# A nanobody on TnpV: reading a helical, basic and aromatic surface

The surface covered here is mostly helical. It offers greasy leucines, a tryptophan and two tyrosines, edged by lysines and arginines, with a few loop residues at the margin. It belongs to the transposon-encoded protein TnpV from *Eubacterium uniforme*, and the chain shown may be only one domain of it. The binder is a nanobody. Structures and outcomes alike are computed by a structural model: plausible, but not tested by experiment.

Both chains are numbered sequentially from their first residue, so the nanobody numbers are not those of an antibody scheme.

Target sequence: MGQVGKYGLLWLNYMKENHKERYRLLWRIGRLYKVACQVHEEAWEMLDEIMEKRLAKHLPEDPSSTMKMWRLREEAKQIGEEMVLRDVVYRSR

Starting nanobody: EVQLVESGGGLVQPGGSLRLSCAASDYISSILAMGWYRQAPGKGREFVAAIDIIGYIDYADSVKGRFTISRDNSKNTVYLQMNSLRAEDTAVYYCAADYLLGYPRDYWGQGTQVTVSS

Computed backbone of the complex, before any changes:
């Protein structure tokens, strides 16, 4: 298990830069890092779901092709991360 | 397993300065925030200052402008530079840390006495 994780750290920075008073409140009441962990978990779950669905729709005829599978996964990751950042990470909590 | 070791307390005259240190014995990547609380005789513990994993810093209003918290990036160590000390700053100062895998409390040091007296 990661600590706060990649998406939790991004959320922390987003909140610090864009919602400073909310950041301080959550920090003072001891909830800030629990929320950051929740953001990371939600972000990964959404990313995994997006990648599964996108790979299932675009699976190449020969899934043993290492290069085609690598490109497909990289494209799915890029698209999924854009959606995850917009919908899960860059939001006030 | 995690231990916090404080140092730097002592006796000082009003207007003087002290620098407190707190070193954590274990994982820097497991520490989300480190900070200082203080307790004067007959009073509850009060927040003084803290710095977190992404560099957010907060101070109690009573010490703002006089105390500075900092972190040594090469060590698991935070410092509290206390300037312009007053009699009301007299207290036992405790280092505290927030850990991801621990409870929402509470790794605390044993405390270091700061006494401001003429």
């Amino acid at each position: 298990m990661g600590q706060v994780g990649k998406y939790g750290l991004l959320w922390l920075n987003y909140m610090k830069e864009n919602h400073k008073e909310r950041y301080r409140l959550l920090w003072r009441i001891g909830r800030l890092y629990k929320v950051a962990c929740q953001v990371h978990e939600e972000a990964w779950e959404m990313l995994d779901e997006i990648m599964e669905k996108r790979l299932a729709k675009h699976l190449p005829e020969d899934p043993s092709s290492t290069m085609k599978m690598w490109r497909l996964r990289e494209e799915a990751k890029q698209i999924g991360e854009e959606m995850v950042l917009r919908d899960v990470v860059y939001r006030s909590r | 397993e995690v231990q916090l070791v404080e140092s730097g307390g002592g006796l000082v005259q009003p207007g003087g300065s002290l620098r407190l240190s707190c070193a954590a014995s274990d994982y820097i990547s497991s520490i989300l925030a480190m900070g200082w609380y203080r307790q004067a005789p007959g009073k509850g513990r009060e927040f003084v200052a803290a710095i977190d994993i992404i560099g957010y810093i907060d101070y109690a209003d009573s010490v703002k402008g006089r105390f500075t918290i900092s972190r040594d990036n090469s060590k698991n160590t935070v410092y509290l530079q206390m300037n312009s000390l007053r009699a009301e700053d007299t207290a036992v100062y405790y280092c505290a840390a927030d850990y991801l895998l621990g409870y929402p409390r509470d790794y605390w040091g044993q405390g270091t006495q700061v006494t401001v007296s003429s």

In the starting design, CDR2 does much of the work. Its Ile54 sits among the target's Leu12, Asn13, Lys16 and Tyr23, while its Asp52 hydrogen-bonds to the target's Tyr23 and Tyr33. CDR1 leans on the target's Tyr33, and framework Phe47 covers the target's Trp27 and Arg28.

## The arginine edge and the target's first residues

The first variant is Asp58→Trp, near the end of CDR2. It is predicted to bind worse than the starting design, so Asp58 stays. Asp58 forms salt bridges with the target's Arg24 and Arg28; for Trp58 the model finds no dependable placement. The likely reason is charge: tryptophan cannot replace the negative group facing two arginines.

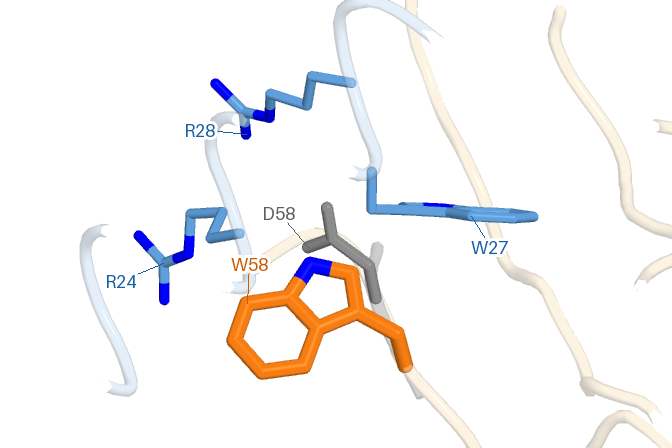
Asp58→Trp with the target's Arg24, Trp27 and Arg28; the old side chain is gray, the new one orange and the target's residues blue. Throughout, dashed lines are the polar contacts of just the one model drawn; the text goes by what most predictions agree on, which may be fewer bonds.

Next comes Leu100→Lys, in CDR3. Predicted affinity is higher, and Lys100 is carried forward. Leu100 rests against the target's Gln3, whereas Lys100 makes only a faint contact with Met1. The binder's Tyr59 also gains a backbone hydrogen bond to the target's Arg24. These contacts don't fully explain the gain; perhaps a charged side chain simply suits a thinly covered, water-exposed spot better than a greasy one.

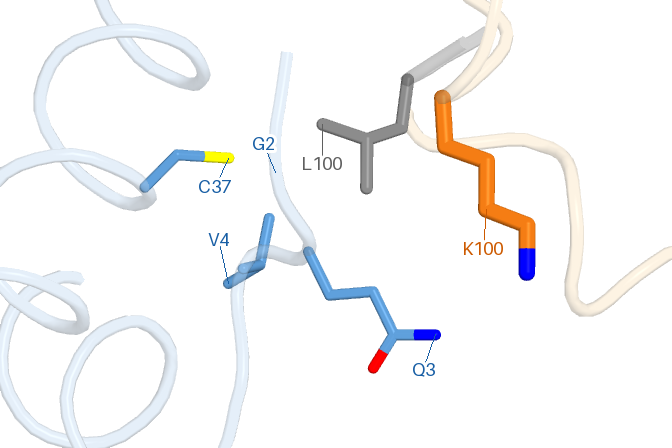
Leu100→Lys with the target's Gly2, Gln3, Val4 and Cys37.

Asp58→Gly returns to the arginine edge, now with Lys100 in place. This variant is expected to be a much weaker binder, and the working design keeps Asp58. Glycine has no side chain, so nothing remains to pair with the target's Arg24 and Arg28, and the model cannot place it reliably. As with tryptophan, the missing negative charge is the probable cause.

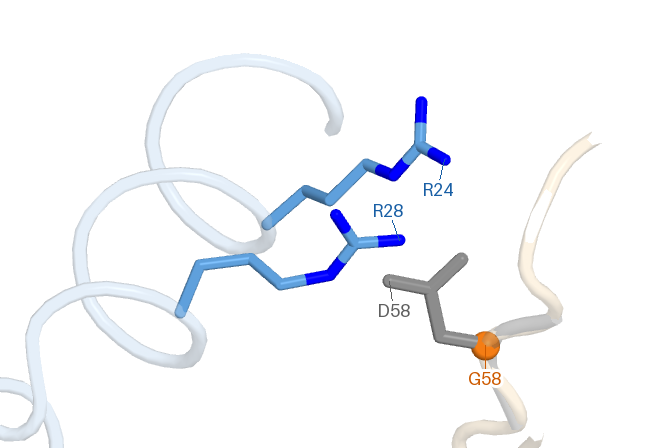
Asp58→Gly, laid onto the earlier design's pose, with the target's Arg24 and Arg28.

## The middle of CDR2 and the tip of CDR3

Ile54→Phe changes the CDR2 residue that sits among the target's Leu12, Asn13, Lys16 and Tyr23. Predicted affinity is much lower, and Ile54 stays. Its backbone also hydrogen-bonds to Lys16. The model gives Phe54 no trustworthy position, which suggests that the larger aromatic ring is too big for this site.

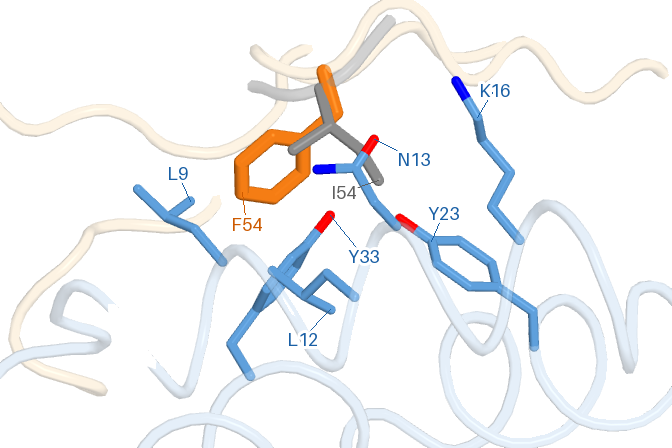
Ile54→Phe, laid onto the earlier design's pose, with the target's Leu9, Leu12, Asn13, Lys16, Tyr23 and Tyr33.

Ile54→Val, at the same position, is predicted to bind far better, and Val54 joins Lys100 in the working design. Val54 still touches the target's Leu12 and Asn13 and keeps the backbone hydrogen bond to Lys16, but it gives up side-chain contact with Lys16 and Tyr23. Nearby, the binder's Ile53 reaches the target's Leu9 and its Leu32 reaches Val4, while the Tyr59 hydrogen bond disappears. A slightly smaller greasy side chain may fit more easily, though the contact changes alone don't account for so large a gain.

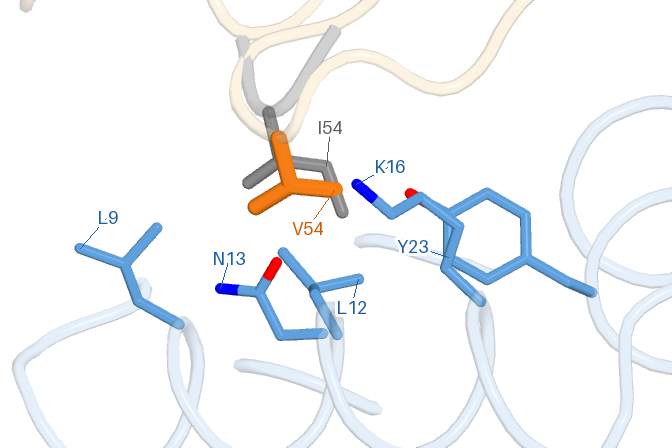
Ile54→Val with the target's Leu9, Leu12, Asn13, Lys16 and Tyr23.

Lys100→Leu restores the original CDR3 residue, this time beside Val54. The variant is predicted to bind worse, so Lys100 remains. Leu100 actually gains contact with the target's Met1 and Gln3, where Lys100 has no steady partner, but the binder's Leu32 loses Val4. Added greasy contact does not pay here, in keeping with the idea that this site is too exposed to reward it.

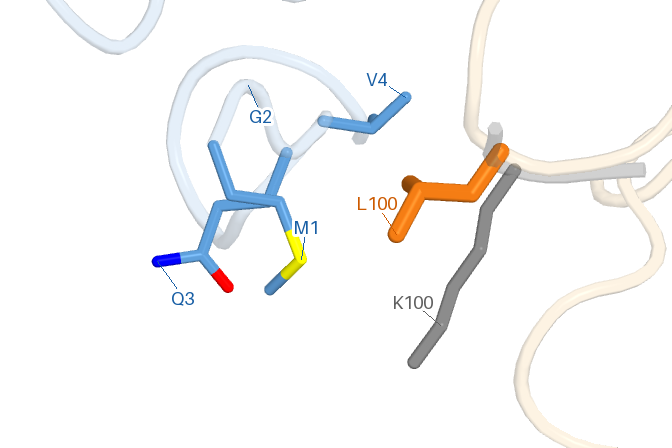
Lys100→Leu with the target's Met1, Gly2, Gln3 and Val4.

## The Trp27 and Tyr33 patch

Arg105→Trp, in CDR3, leaves predicted affinity essentially unchanged, and the working design keeps Arg105. The arginine side chain hydrogen-bonds to the backbone of the target's Trp27 and lies against that residue. Trp105 loses the hydrogen bond but still covers Trp27. Stacking of one large aromatic against another may offset the lost polar contact.

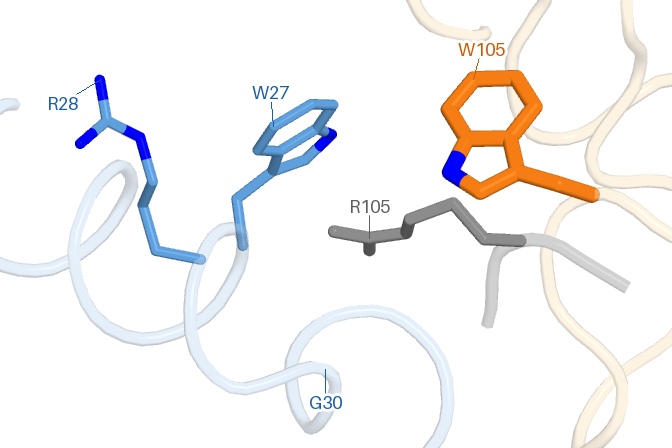
Arg105→Trp with the target's Trp27, Arg28 and Gly30.

Asp52→Asn removes a charge in CDR2 with almost no change in size. The variant is expected to be a far weaker binder, and Asp52 stays. Asp52 hydrogen-bonds to the target's Tyr23 and Tyr33; Asn52 keeps only the bond to Tyr23 and shifts against Trp27. Phe47 of the binder also loses its contacts with Trp27 and Arg28. A charged carboxylate is generally a stronger hydrogen-bonding partner for tyrosine hydroxyls than a neutral amide, which probably matters here.

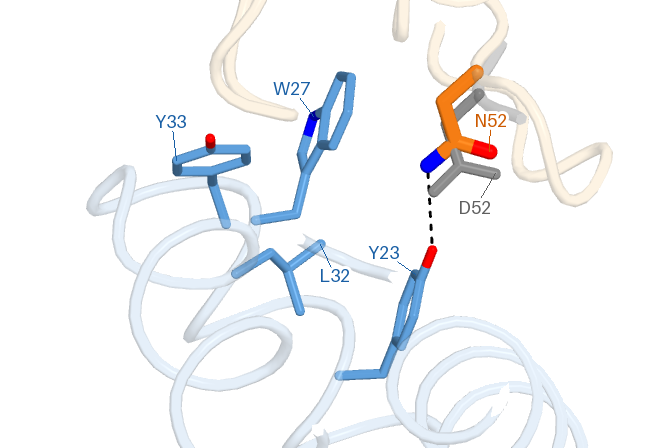
Asp52→Asn with the target's Tyr23, Trp27, Leu32 and Tyr33.

Ala33→Leu enlarges a small CDR1 residue that rests on the target's Tyr33. Predicted affinity drops sharply, and Ala33 is retained. Leu33 leaves Tyr33 for Trp27, and contacts elsewhere suffer: the binder's Leu32 loses Val4, Phe47 loses Arg28, and Asp58 no longer lies against Arg24. The extra bulk probably disturbs a close fit.

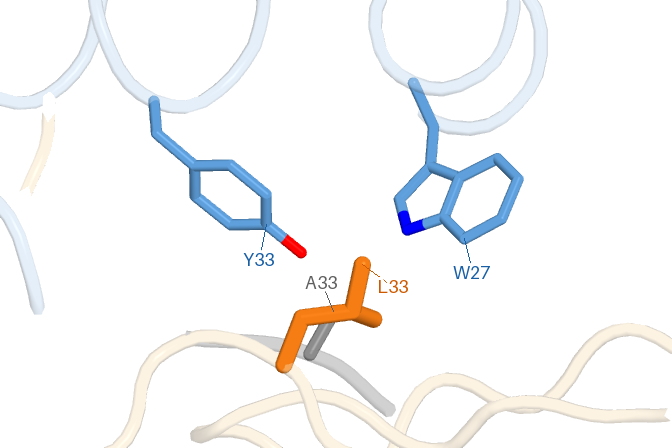
Ala33→Leu with the target's Trp27 and Tyr33.

Its neighbor is next: Leu32→Val, also in CDR1. This variant is predicted to bind worse, so Leu32 stays. Leu32 touches the target's Val4 and Tyr33, and the shorter Val32 keeps only Tyr33. The binder's Ala33 loses Tyr33 as well. Reduced greasy surface is a reasonable explanation.

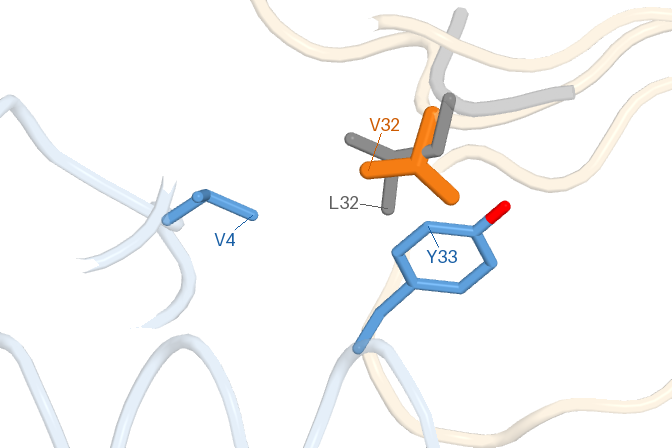
Leu32→Val with the target's Val4 and Tyr33.

## CDR2 and CDR3 revisited

Val54→Trp puts the largest side chain at the center of CDR2. Predicted affinity falls steeply, and Val54 holds its place. The valine's contacts with the target's Leu12 and Asn13 have no dependable replacement, since the model cannot settle Trp54. Excess size is again the likely problem, as with phenylalanine.

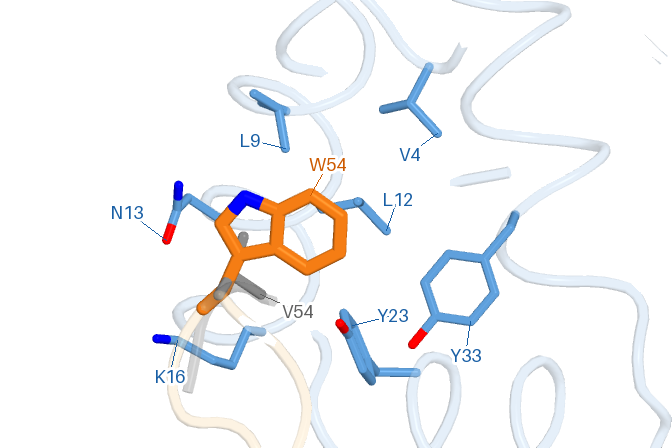
Val54→Trp, laid onto the earlier design's pose, with the target's Val4, Leu9, Leu12, Asn13, Lys16, Tyr23 and Tyr33.

Val54→Gly goes to the opposite extreme. It too is expected to be a much weaker binder, and Val54 remains. Glycine offers no side chain to the target's Leu12 and Asn13, and its placement is unreliable. Loss of greasy contact, perhaps with added backbone flexibility, would explain the drop.

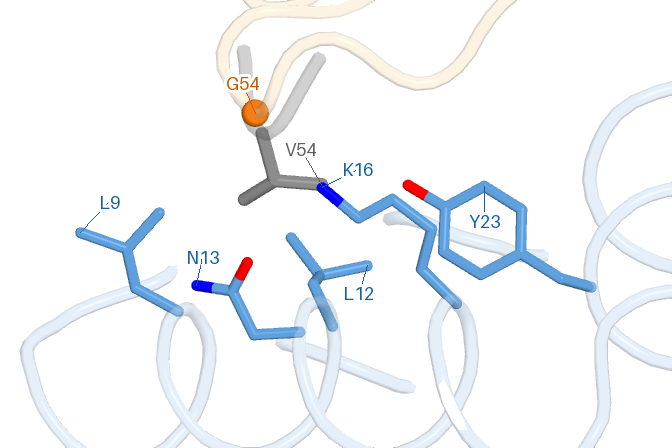
Val54→Gly, laid onto the earlier design's pose, with the target's Leu9, Leu12, Asn13, Lys16 and Tyr23.

Arg105→Tyr tries another aromatic in CDR3. The variant is predicted to bind worse, and Arg105 stays. Tyr105 only grazes the target's Trp27 and lacks arginine's hydrogen bond to its backbone. Tryptophan at least kept broad contact with Trp27; the smaller tyrosine appears to supply neither form of compensation.

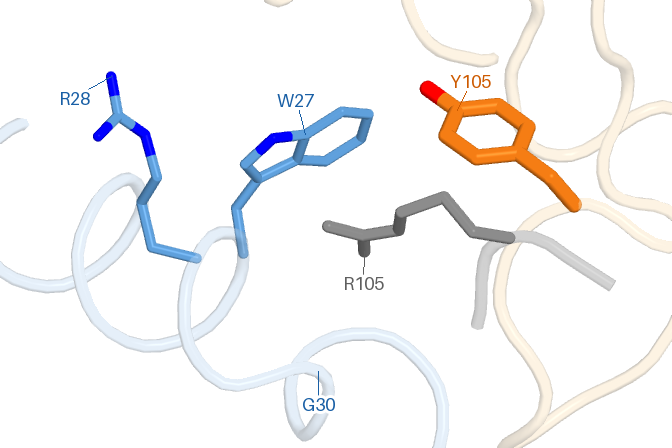
Arg105→Tyr with the target's Trp27, Arg28 and Gly30.

Tyr56→Ile swaps an aromatic for an aliphatic in CDR2. Predicted affinity is far lower, and Tyr56 is kept. The tyrosine spans the target's Lys16, Tyr23, Arg24 and Trp27, whereas Ile56 has no placement the model trusts. A broad aromatic ring seems better suited to this mix of basic and aromatic neighbors.

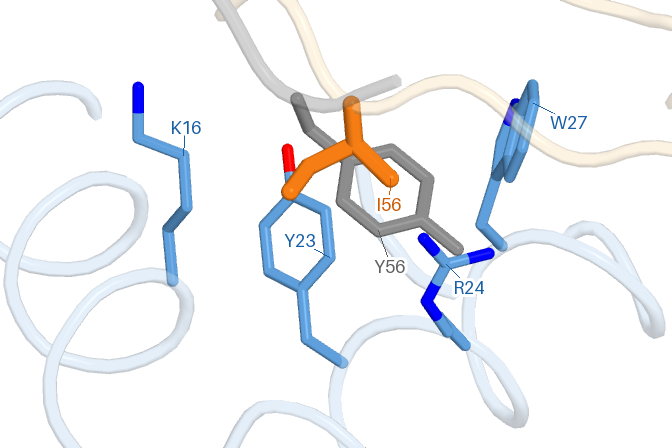
Tyr56→Ile with the target's Lys16, Tyr23, Arg24 and Trp27.

## Around the edges of the loops

Gly55→Ser adds a small polar group in CDR2. Predicted affinity is about the same, and the working design keeps Gly55. The glycine only brushes the target's Lys16, and Ser55 finds no lasting partner, so there is little contact to win or lose.

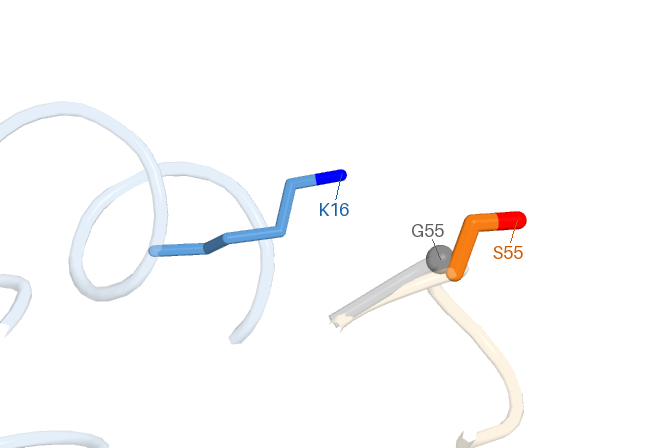
Gly55→Ser with the target's Lys16.

Leu32→Thr returns to CDR1 with a smaller, more polar side chain. The variant is predicted to bind worse, so Leu32 stays. Thr32 still meets the target's Tyr33 but not Val4. A new hydrogen bond from the binder's Ser29 to the target's Gln3 does not make up the difference. As with valine, less greasy surface is the simplest inference.

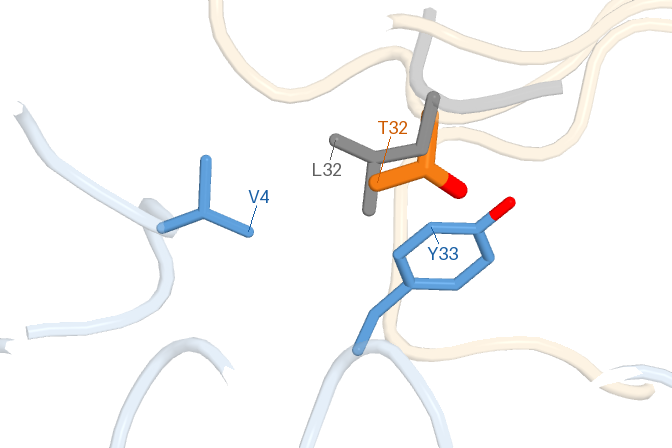
Leu32→Thr with the target's Val4 and Tyr33.

Ala50→Met lengthens a CDR2 residue facing the target's Trp27. It is expected to be a stronger binder, and Met50 joins Lys100 and Val54 in the working design. Both side chains touch Trp27, but methionine offers more greasy surface, which probably helps. Elsewhere, the binder's Tyr56 reaches the target's Lys20 and its Asp98 hydrogen-bonds to Trp27, while Leu32 loses Val4.

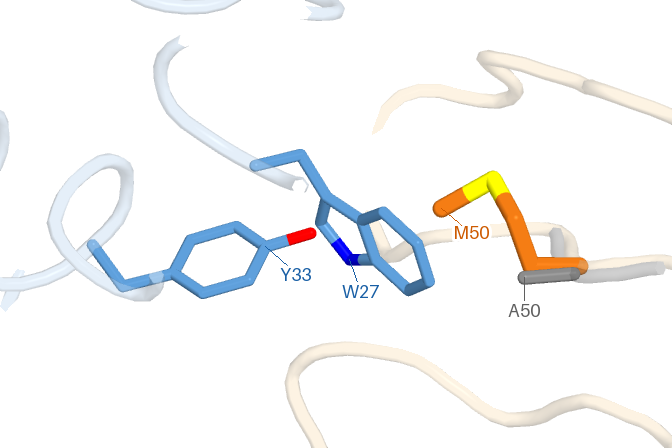
Ala50→Met with the target's Trp27 and Tyr33.

Asp58→Leu tests a greasy side chain at the arginine edge. Predicted affinity is much lower, and Asp58 stays. In the working design Asp58 holds a salt bridge with the target's Arg24; Leu58 cannot form one and has no reliable placement. Lost charge again fits the result.

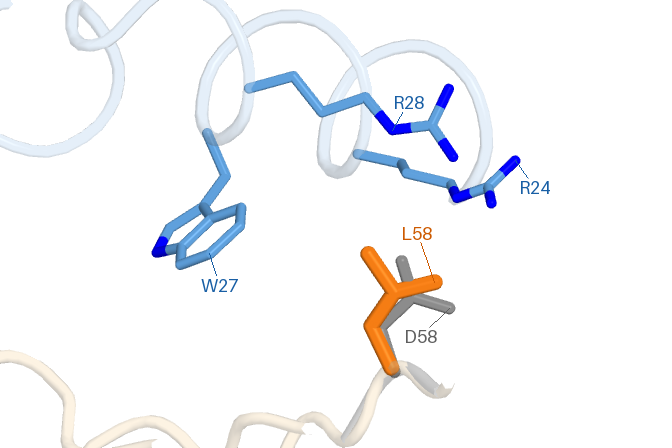
Asp58→Leu, laid onto the earlier design's pose, with the target's Arg24, Trp27 and Arg28.

## What this surface wants from a binder

The best design overall carries Leu100→Lys + Ile54→Val + Ala50→Met and is predicted to bind far better than the starting nanobody. Confidence in its modelled interface is moderate.

Best design: EVQLVESGGGLVQPGGSLRLSCAASDYISSILAMGWYRQAPGKGREFVAMIDIVGYIDYADSVKGRFTISRDNSKNTVYLQMNSLRAEDTAVYYCAADYKLGYPRDYWGQGTQVTVSS

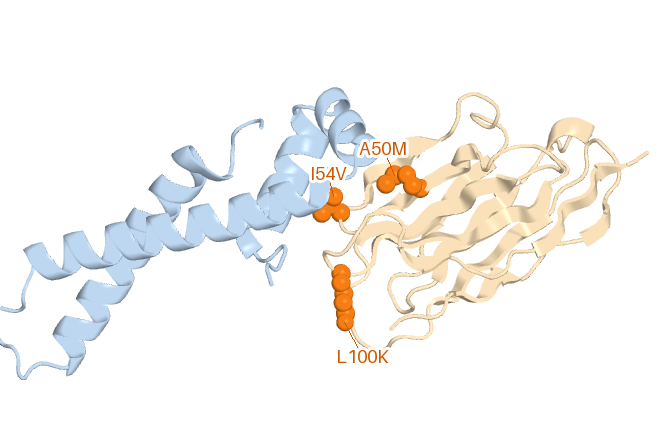
The whole final complex, with the target pale blue, the binder pale orange and the side chains that differ from the start shown as orange spheres.

The predictions favor a CDR2 with acids at both 52 and 58. Asp52 serves the target's Tyr23 and Tyr33, and even neutral asparagine is costly there. Asp58 answers the target's Arg24, and tryptophan, glycine and leucine all fare worse. Between them, position 54 favors a mid-sized greasy residue: valine over isoleucine, with phenylalanine, tryptophan and glycine to be avoided. Tyr56 should stay aromatic, at least rather than become isoleucine, and a longer greasy residue at 50 suits the target's Trp27.

In CDR1, the predictions favor leucine at 32 and small alanine at 33, both against the target's Tyr33. Leu32's contact with Val4 looks dispensable, since Ala50→Met improves the prediction without it. In CDR3, position 105 favors arginine or tryptophan over tyrosine for covering the target's Trp27, and position 100 favors lysine over leucine, though the reason is less certain. Gly55 tolerates serine without evident benefit. The broader lesson is to match charge and size to each spot, because extra contacts alone do not reliably bring a better prediction.